User: My target is the NXPE C-terminal domain-containing protein from Anura: MVVQQIYIAVVQFKSNGYIINANTSIIFLSDSSLEAKEKCKTGGKLEYPSGYVMNNIWYPKTCNMLTYHEVEERNACMKGRFFYMFGDSTMHQWIYIFETKLKNIKFLNVYEGGWSQKHLGVDTERNIHVLWKHHARPFIYLGFTTLTEERTIPREIDLIGGNQYTVIAFNIGVHFRLFPVHHYIKRLYNIRRAIERLLLRSPETKVIIKTENTSEMGGEFEGMSDFHAYVHYLIMEIIFKDINVGFINGWDMTTAFNYNQIHPPEAYVRIEINMLMTYICS

The starting minibinder is: MDDWNGGFNPLQREILSVLIRMVLVDKGSEEYKRLMRELIRLAAQEPNMNWLFHLLYIFFGDE

Backbone model:
Amino acid sequence: MVVQQIYIAVVQFKSNGYIINANTSIIFLSDSSLEAKEKCKTGGKLEYPSGYVMNNIWYPKTCNMLTYHEVEERNACMKGRFFYMFGDSTMHQWIYIFETKLKNIKFLNVYEGGWSQKHLGVDTERNIHVLWKHHARPFIYLGFTTLTEERTIPREIDLIGGNQYTVIAFNIGVHFRLFPVHHYIKRLYNIRRAIERLLLRSPETKVIIKTENTSEMGGEFEGMSDFHAYVHYLIMEIIFKDINVGFINGWDMTTAFNYNQIHPPEAYVRIEINMLMTYICS
Amino acid sequence: MDDWNGGFNPLQREILSVLIRMVLVDKGSEEYKRLMRELIRLAAQEPNMNWLFHLLYIFFGDE
């Protein structure tokens, strides 16, 4: 019998109309609590909460995350891949990890303009390519005056031929919250259709979705409330649950780890990268 | 525990699914009218009126 303290995301609707996300511990009493599951794959079953935290490690509910990598295993996984990453600043945190922790990837223009500018990273020894681009308008008022490219994610995906080495990762969410929700839903639907076209031409291409993080902005405006963020997550789940994509559930994970920062620390972001590697490596 | 399923119960998830479909069809279509009737039928079953009005505000509040 194994007694474990675990943490899960909990959503409660309070009588005053506000929702509070919460980190909740559960004592788990089961000899089967650590049973082996298949590793996480794209197209897998989605459940909410999508996993839990135990001993500061993320455990997806329906599959296993790869938790320990030798450098050689990471290199074998990464070799020859072309990564296309689209999103906002919370997805852009992955670029920092690629540059600093996966070493030998050199980014052109990586420090000019930050996440609002296109980046290209290259590692000629491992034949790795990384393309970064923001998700195009809308953005929450941030004073962006120098956006050089306005192609939306579905249009970017249509330009990608795809193959067994192609990885597409994206997020959208927080920058849509102050605009009518039909803009968010239609953008997601257009992305889904582009992914369907991509997977028809290249079924071996890996597509990974990061959902938006919780933040300390909850409750101040309805648009920036945790209720609105949770609705955004459920919309994403509903739109994508029946196609061959992988999910990295930022809402669940940041809640379960008790991070209430829109930009959580590097240690957390490395766990998101572990999920990415789990989805893409055999 | 009921919260293990993420806070929206099956009725509430069905309401959200109908709302998403309504966004994706033409507002003048017969399908939109059918979905509106279905939304009304489901919403009549929801006991938490504050929850319902907050959700509907997200979808209809700026129209």

How does it sit?

Advisor: All structures and outcomes here come from computational prediction, with no lab measurement. The binder's first helix lays Leu16, Ile20, Val23 and Leu24 across a largely hydrophobic helical surface that includes target Ile185, Leu234 and Ile238. Its third helix covers target Val181, Phe227 and Val231, while its loop residue Phe8 lies against target Tyr230 and nearby side chains.

User: What would you expect from p.Ile20Glu?

Advisor: Expect much weaker binding. Binder Ile20 nestles among target Ile185, Ile235, Ile238 and Ile239, whereas the mutant cannot be placed reliably. Burying a charge among those isoleucines is probably too costly. The starting design remains the current lead.

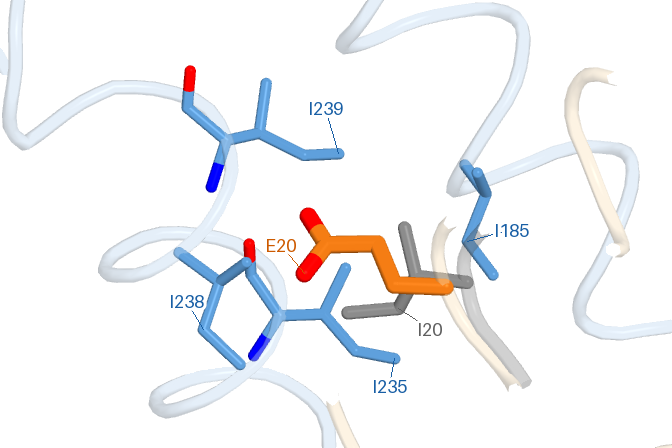
Replacement p.Ile20Glu overlaid on the earlier pose, with the old side chain gray, the new one orange, and target Ile185, Ile235, Ile238 and Ile239 blue. Throughout, dashed lines are the polar contacts of just the one model drawn; a bond that most other predictions lack is treated as absent in the text.

User: Is p.Glu63Asp likely to hurt the interaction?

Advisor: No, it is predicted to stay about the same. Neither acidic side chain at the binder's end keeps hold of the target, so shortening it plausibly matters little. Glu63 stays.

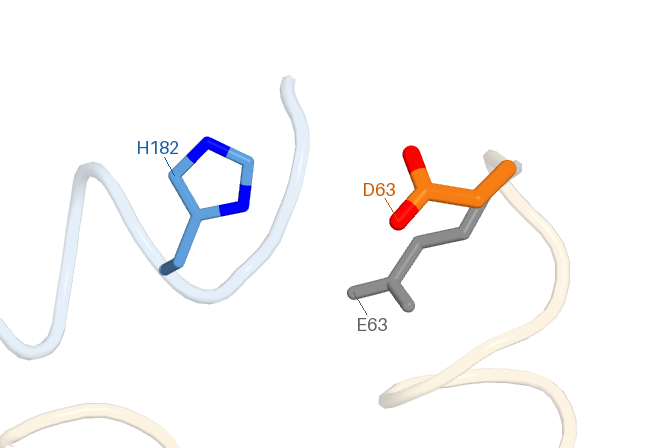
Replacement p.Glu63Asp with target His182.

User: Does p.Asn50Met damage the interface?

Advisor: No, predicted binding holds. This third-helix position trades a hydrogen bond to the backbone of target Ser15 for packing against Asn16 and Gly17, and binder Ile58 loses touch with target Glu222. Gains and losses may cancel. Asn50 is retained.

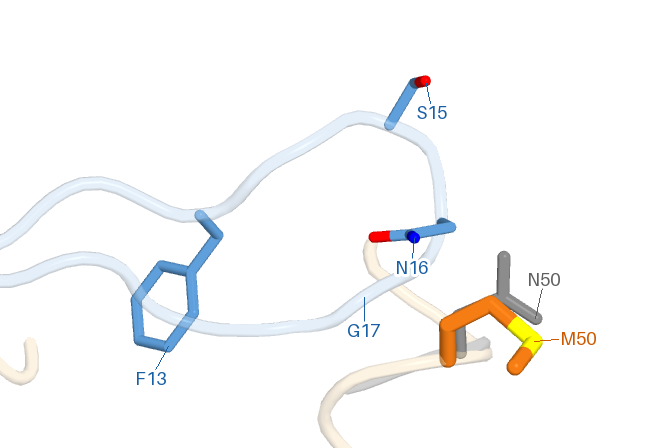
Replacement p.Asn50Met with target Ser15, Asn16 and Gly17.

User: Can I order p.His54Arg without worrying about losing binding?

Advisor: Yes, binding is predicted to improve. In the binder's third helix, histidine only rests against target Phe227. Arginine keeps that contact, touches target Tyr18, forms a salt bridge with Glu222, and hydrogen-bonds to Ser225 and the Gly17 backbone. Its reach and positive charge seem to suit this polar patch, although binder Ile58 loses contact with target Glu222. This mutant becomes the current lead.

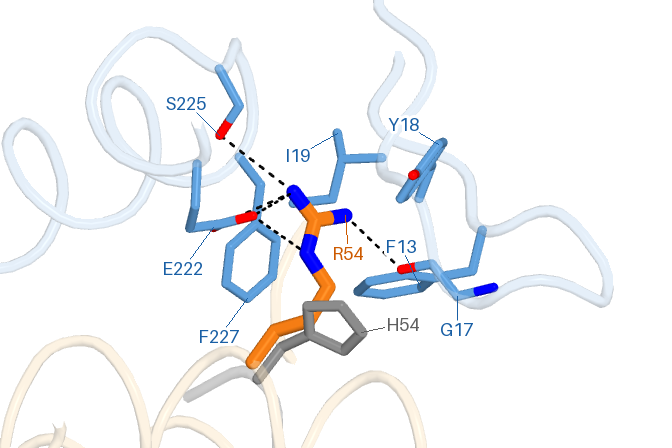
Replacement p.His54Arg with target Gly17, Tyr18, Glu222, Ser225 and Phe227.

User: What should I expect if p.Leu24Lys is added?

Advisor: Expect far weaker binding than the current lead's. Binder Leu24 touches target Ile185 and Tyr189. Lysine keeps only Tyr189 and brings its positive charge near target Arg193, so lost packing and repulsion may both contribute. Elsewhere, binder Ile20 gains target Tyr189, and binder Tyr57 loses target Glu222. Leu24 stays.

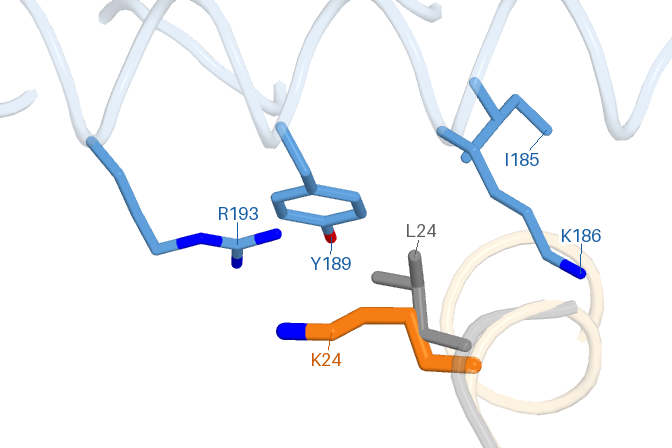
Replacement p.Leu24Lys with target Ile185, Tyr189 and Arg193.

User: Could p.Ile58Phe hurt the interaction?

Advisor: Yes, the prediction is weaker binding. Both residues reach target Phe227, His228 and Val231 from the third helix, but phenylalanine gives up target Val181 for Glu222, which binder Tyr57 stops touching. The larger ring may fit this space less well. The current lead keeps Ile58.

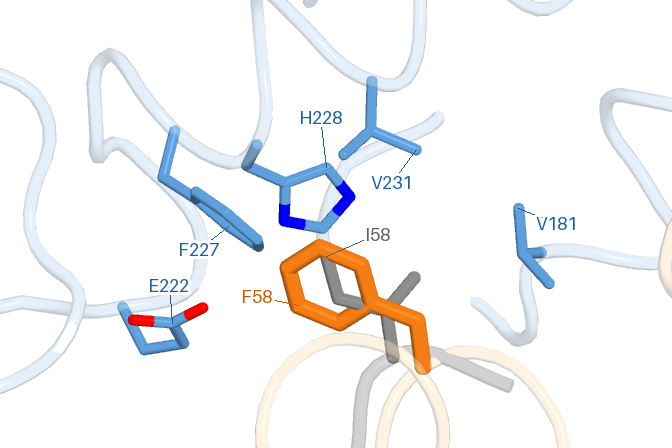
Replacement p.Ile58Phe with target Val181, Glu222, Phe227, His228 and Val231.

User: Can you tell me whether p.Ile20Val damages the interface?

Advisor: It is predicted to benefit binding. Valine meets target Ile185, Ile235 and Ile238, just as isoleucine does in the current lead, so the contacts don't explain the gain. Perhaps a smaller side chain fits more easily, provided it is nonpolar, unlike glutamate. This mutant, carrying p.Ile20Val/p.His54Arg, is now the current lead.

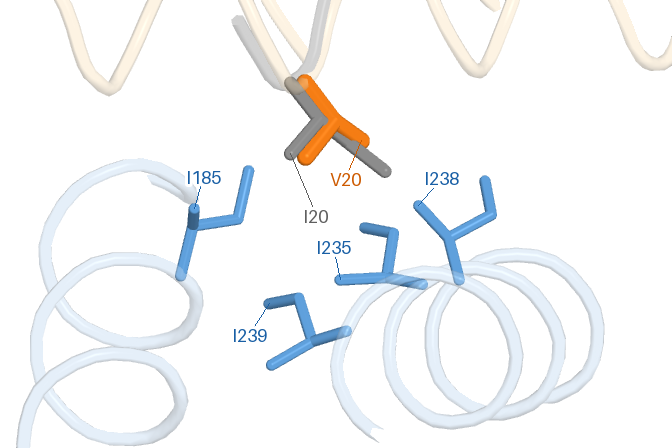
Replacement p.Ile20Val with target Ile185, Ile235, Ile238 and Ile239.

User: Can I order p.Leu24Lys on this background without losing binding?

Advisor: No, predicted binding drops. Lysine again keeps target Tyr189 and loses Ile185. The pose shifts: binder Trp4 reaches target Phe227 and Tyr230, binder Arg13 hydrogen-bonds to that tyrosine, and binder Phe8 leaves target Phe13. Lost hydrophobic contact with Ile185 is common to both lysine mutants, making it a likelier shared cause than repulsion. The replacement is set aside.

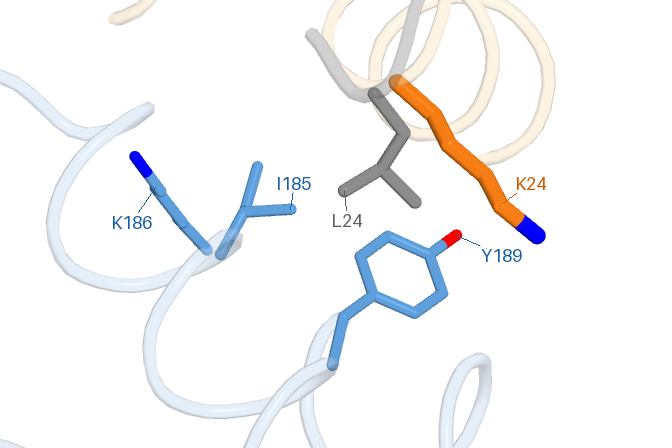
Replacement p.Leu24Lys with target Ile185, Lys186 and Tyr189.

User: What would p.Asp2Pro do?

Advisor: Expect roughly unchanged binding. In the binder's opening loop, aspartate only grazes target Lys61, while proline lies against target Ile6 and Ile26. Binder Trp4 and Val20 also pick up target Val10 and Ile239, respectively. The extra contacts bring no clear predicted benefit, and Asp2 stays.

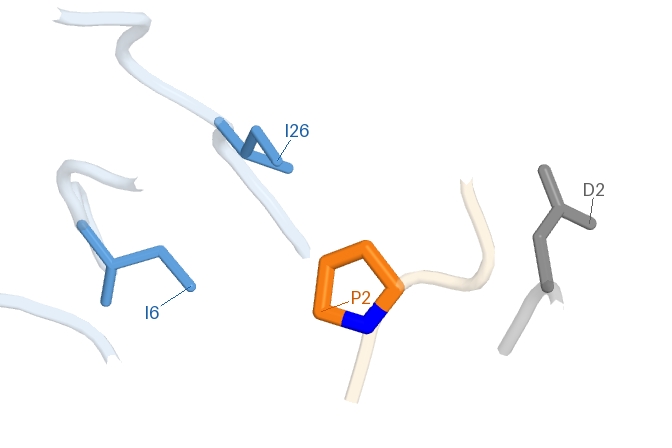
Replacement p.Asp2Pro with target Ile6 and Ile26, the old binder overlaid on the new pose.

User: Is p.Gly7Thr likely to hurt?

Advisor: No, it is predicted to help. Binder Gly7 hydrogen-bonds to target Tyr230 through a backbone group; threonine, which offers a hydroxyl, also bonds to that tyrosine. The binder resettles, bringing its Trp4 against target Asp226, Phe227 and Tyr230, while its Phe8 and Ile58 release target Phe13 and Val231, respectively. Being less flexible than glycine, threonine may steady the loop in a useful shape. This becomes the current lead.

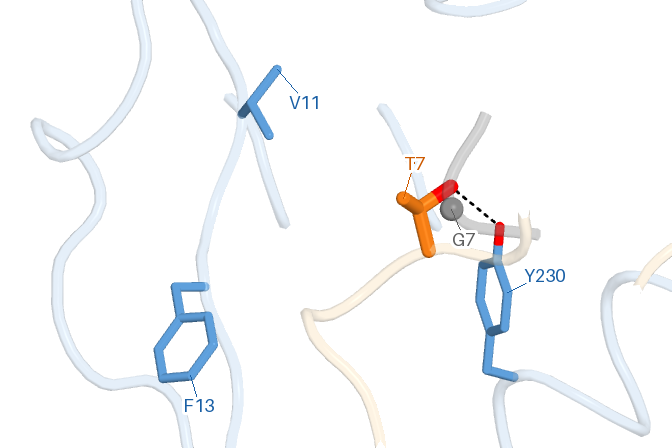
Replacement p.Gly7Thr with target Val11, Phe13 and Tyr230.

User: Would p.Leu24Ile damage the interface?

Advisor: No, modelled binding holds. Isoleucine preserves the contacts with target Ile185 and Tyr189, suggesting that hydrophobic character matters more here than branching. The current lead retains Leu24.

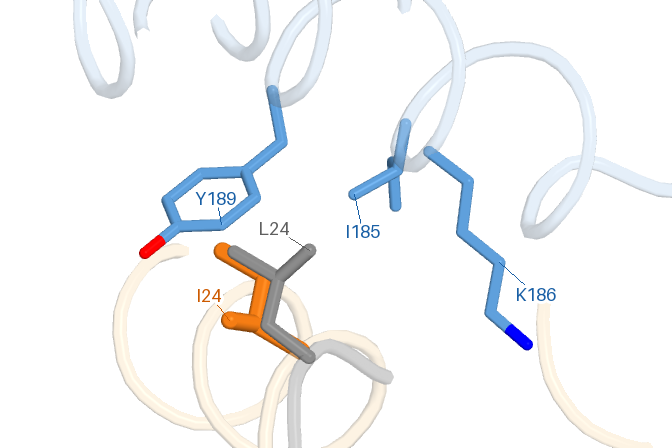
Replacement p.Leu24Ile with target Ile185, Lys186 and Tyr189.

User: Can I order p.Leu16Lys and count on keeping binding?

Advisor: No, predicted binding falls sharply. Binder Leu16 sits against target Leu234, Ile235 and Ile238, and with lysine no dependable arrangement emerges. That greasy patch probably offers nothing to compensate for a buried charge. Leu16 stays.

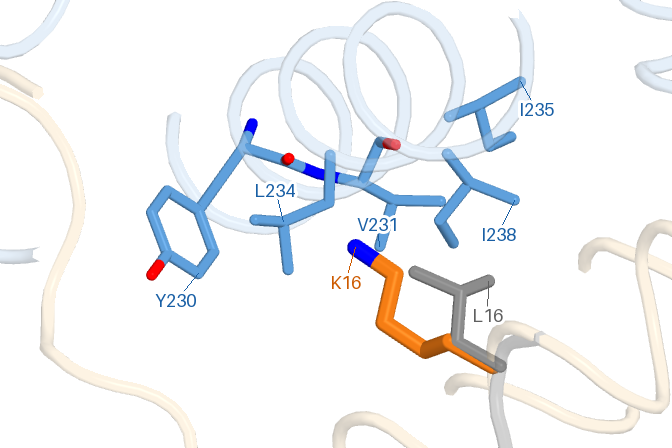
Replacement p.Leu16Lys overlaid on the earlier pose, with target Leu234, Ile235 and Ile238.

User: What would you expect with p.Phe8Val?

Advisor: Expect much weaker binding. Binder Phe8 spans target Phe227, Tyr230, Val231 and Leu234; valine reaches only Tyr230 and Leu234. Binder Thr7 and Arg13 also lose their hydrogen bonds to target Tyr230, though binder Ile58 regains target Val231. The ring seems both to cover this surface and to position its neighbours. Phe8 is kept.

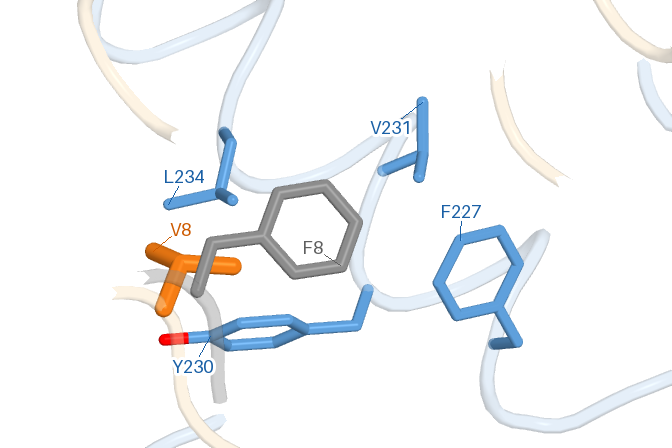
Replacement p.Phe8Val with target Phe227, Tyr230, Val231 and Leu234.

User: Is p.Arg54Trp likely to hurt the interaction?

Advisor: Yes, computed binding weakens. Tryptophan still touches target Glu222 and Phe227, and binder Ile58 recovers target Val231, but the salt bridge to Glu222 and the hydrogen bond to target Ser225 disappear. As with histidine, a ring apparently cannot match arginine's polar interactions. Arg54 stays.

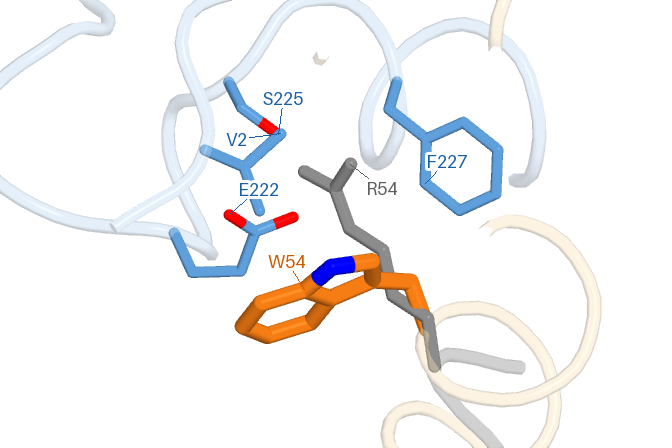
Replacement p.Arg54Trp with target Glu222, Ser225 and Phe227.

User: Does p.Arg13Tyr damage the interface?

Advisor: No, binding is expected to hold. From the first helix, Arg13 touches target Tyr48, hydrogen-bonds to Tyr230 and forms a salt bridge with Glu237. Tyrosine instead leans on target Leu234 and Ile238, which may repay the lost polar contacts. The current lead is unchanged.

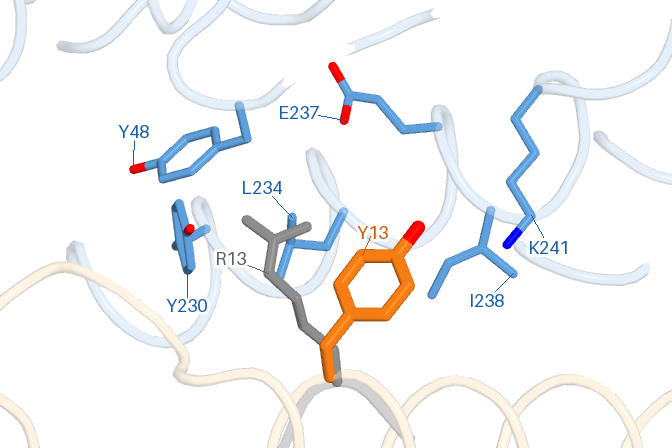
Replacement p.Arg13Tyr with target Tyr48, Tyr230, Leu234, Glu237 and Ile238.

User: Which design ranks best overall, and what does this target want?

Advisor: The best carries p.Gly7Thr/p.Ile20Val/p.His54Arg, with a confidently modelled interface and far better predicted binding than the start. Its sequence is: MDDWNGTFNPLQREILSVLVRMVLVDKGSEEYKRLMRELIRLAAQEPNMNWLFRLLYIFFGDE

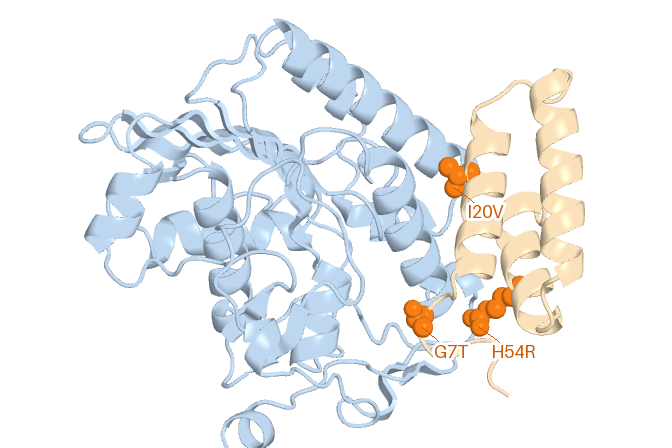
The final complex, with the target pale blue, the binder pale orange and the side chains of p.Gly7Thr/p.Ile20Val/p.His54Arg as orange spheres.

The predictions favor a nonpolar first-helix face against the target's isoleucine-rich surface: leucine at binder position 16, valine at 20, and leucine or isoleucine at 24. In the binder's loop, they favor Thr7 and the broad ring of Phe8 beside target Tyr230. In its third helix, they favor Ile58 against target Val181, and Arg54 reaching target Glu222 and Ser225. Binder positions 2, 13, 50 and 63 tolerate the replacements tried. The predictions argue against glutamate at 20, lysine at 16 or 24, shrinking Phe8, and bulky rings at 54 or 58.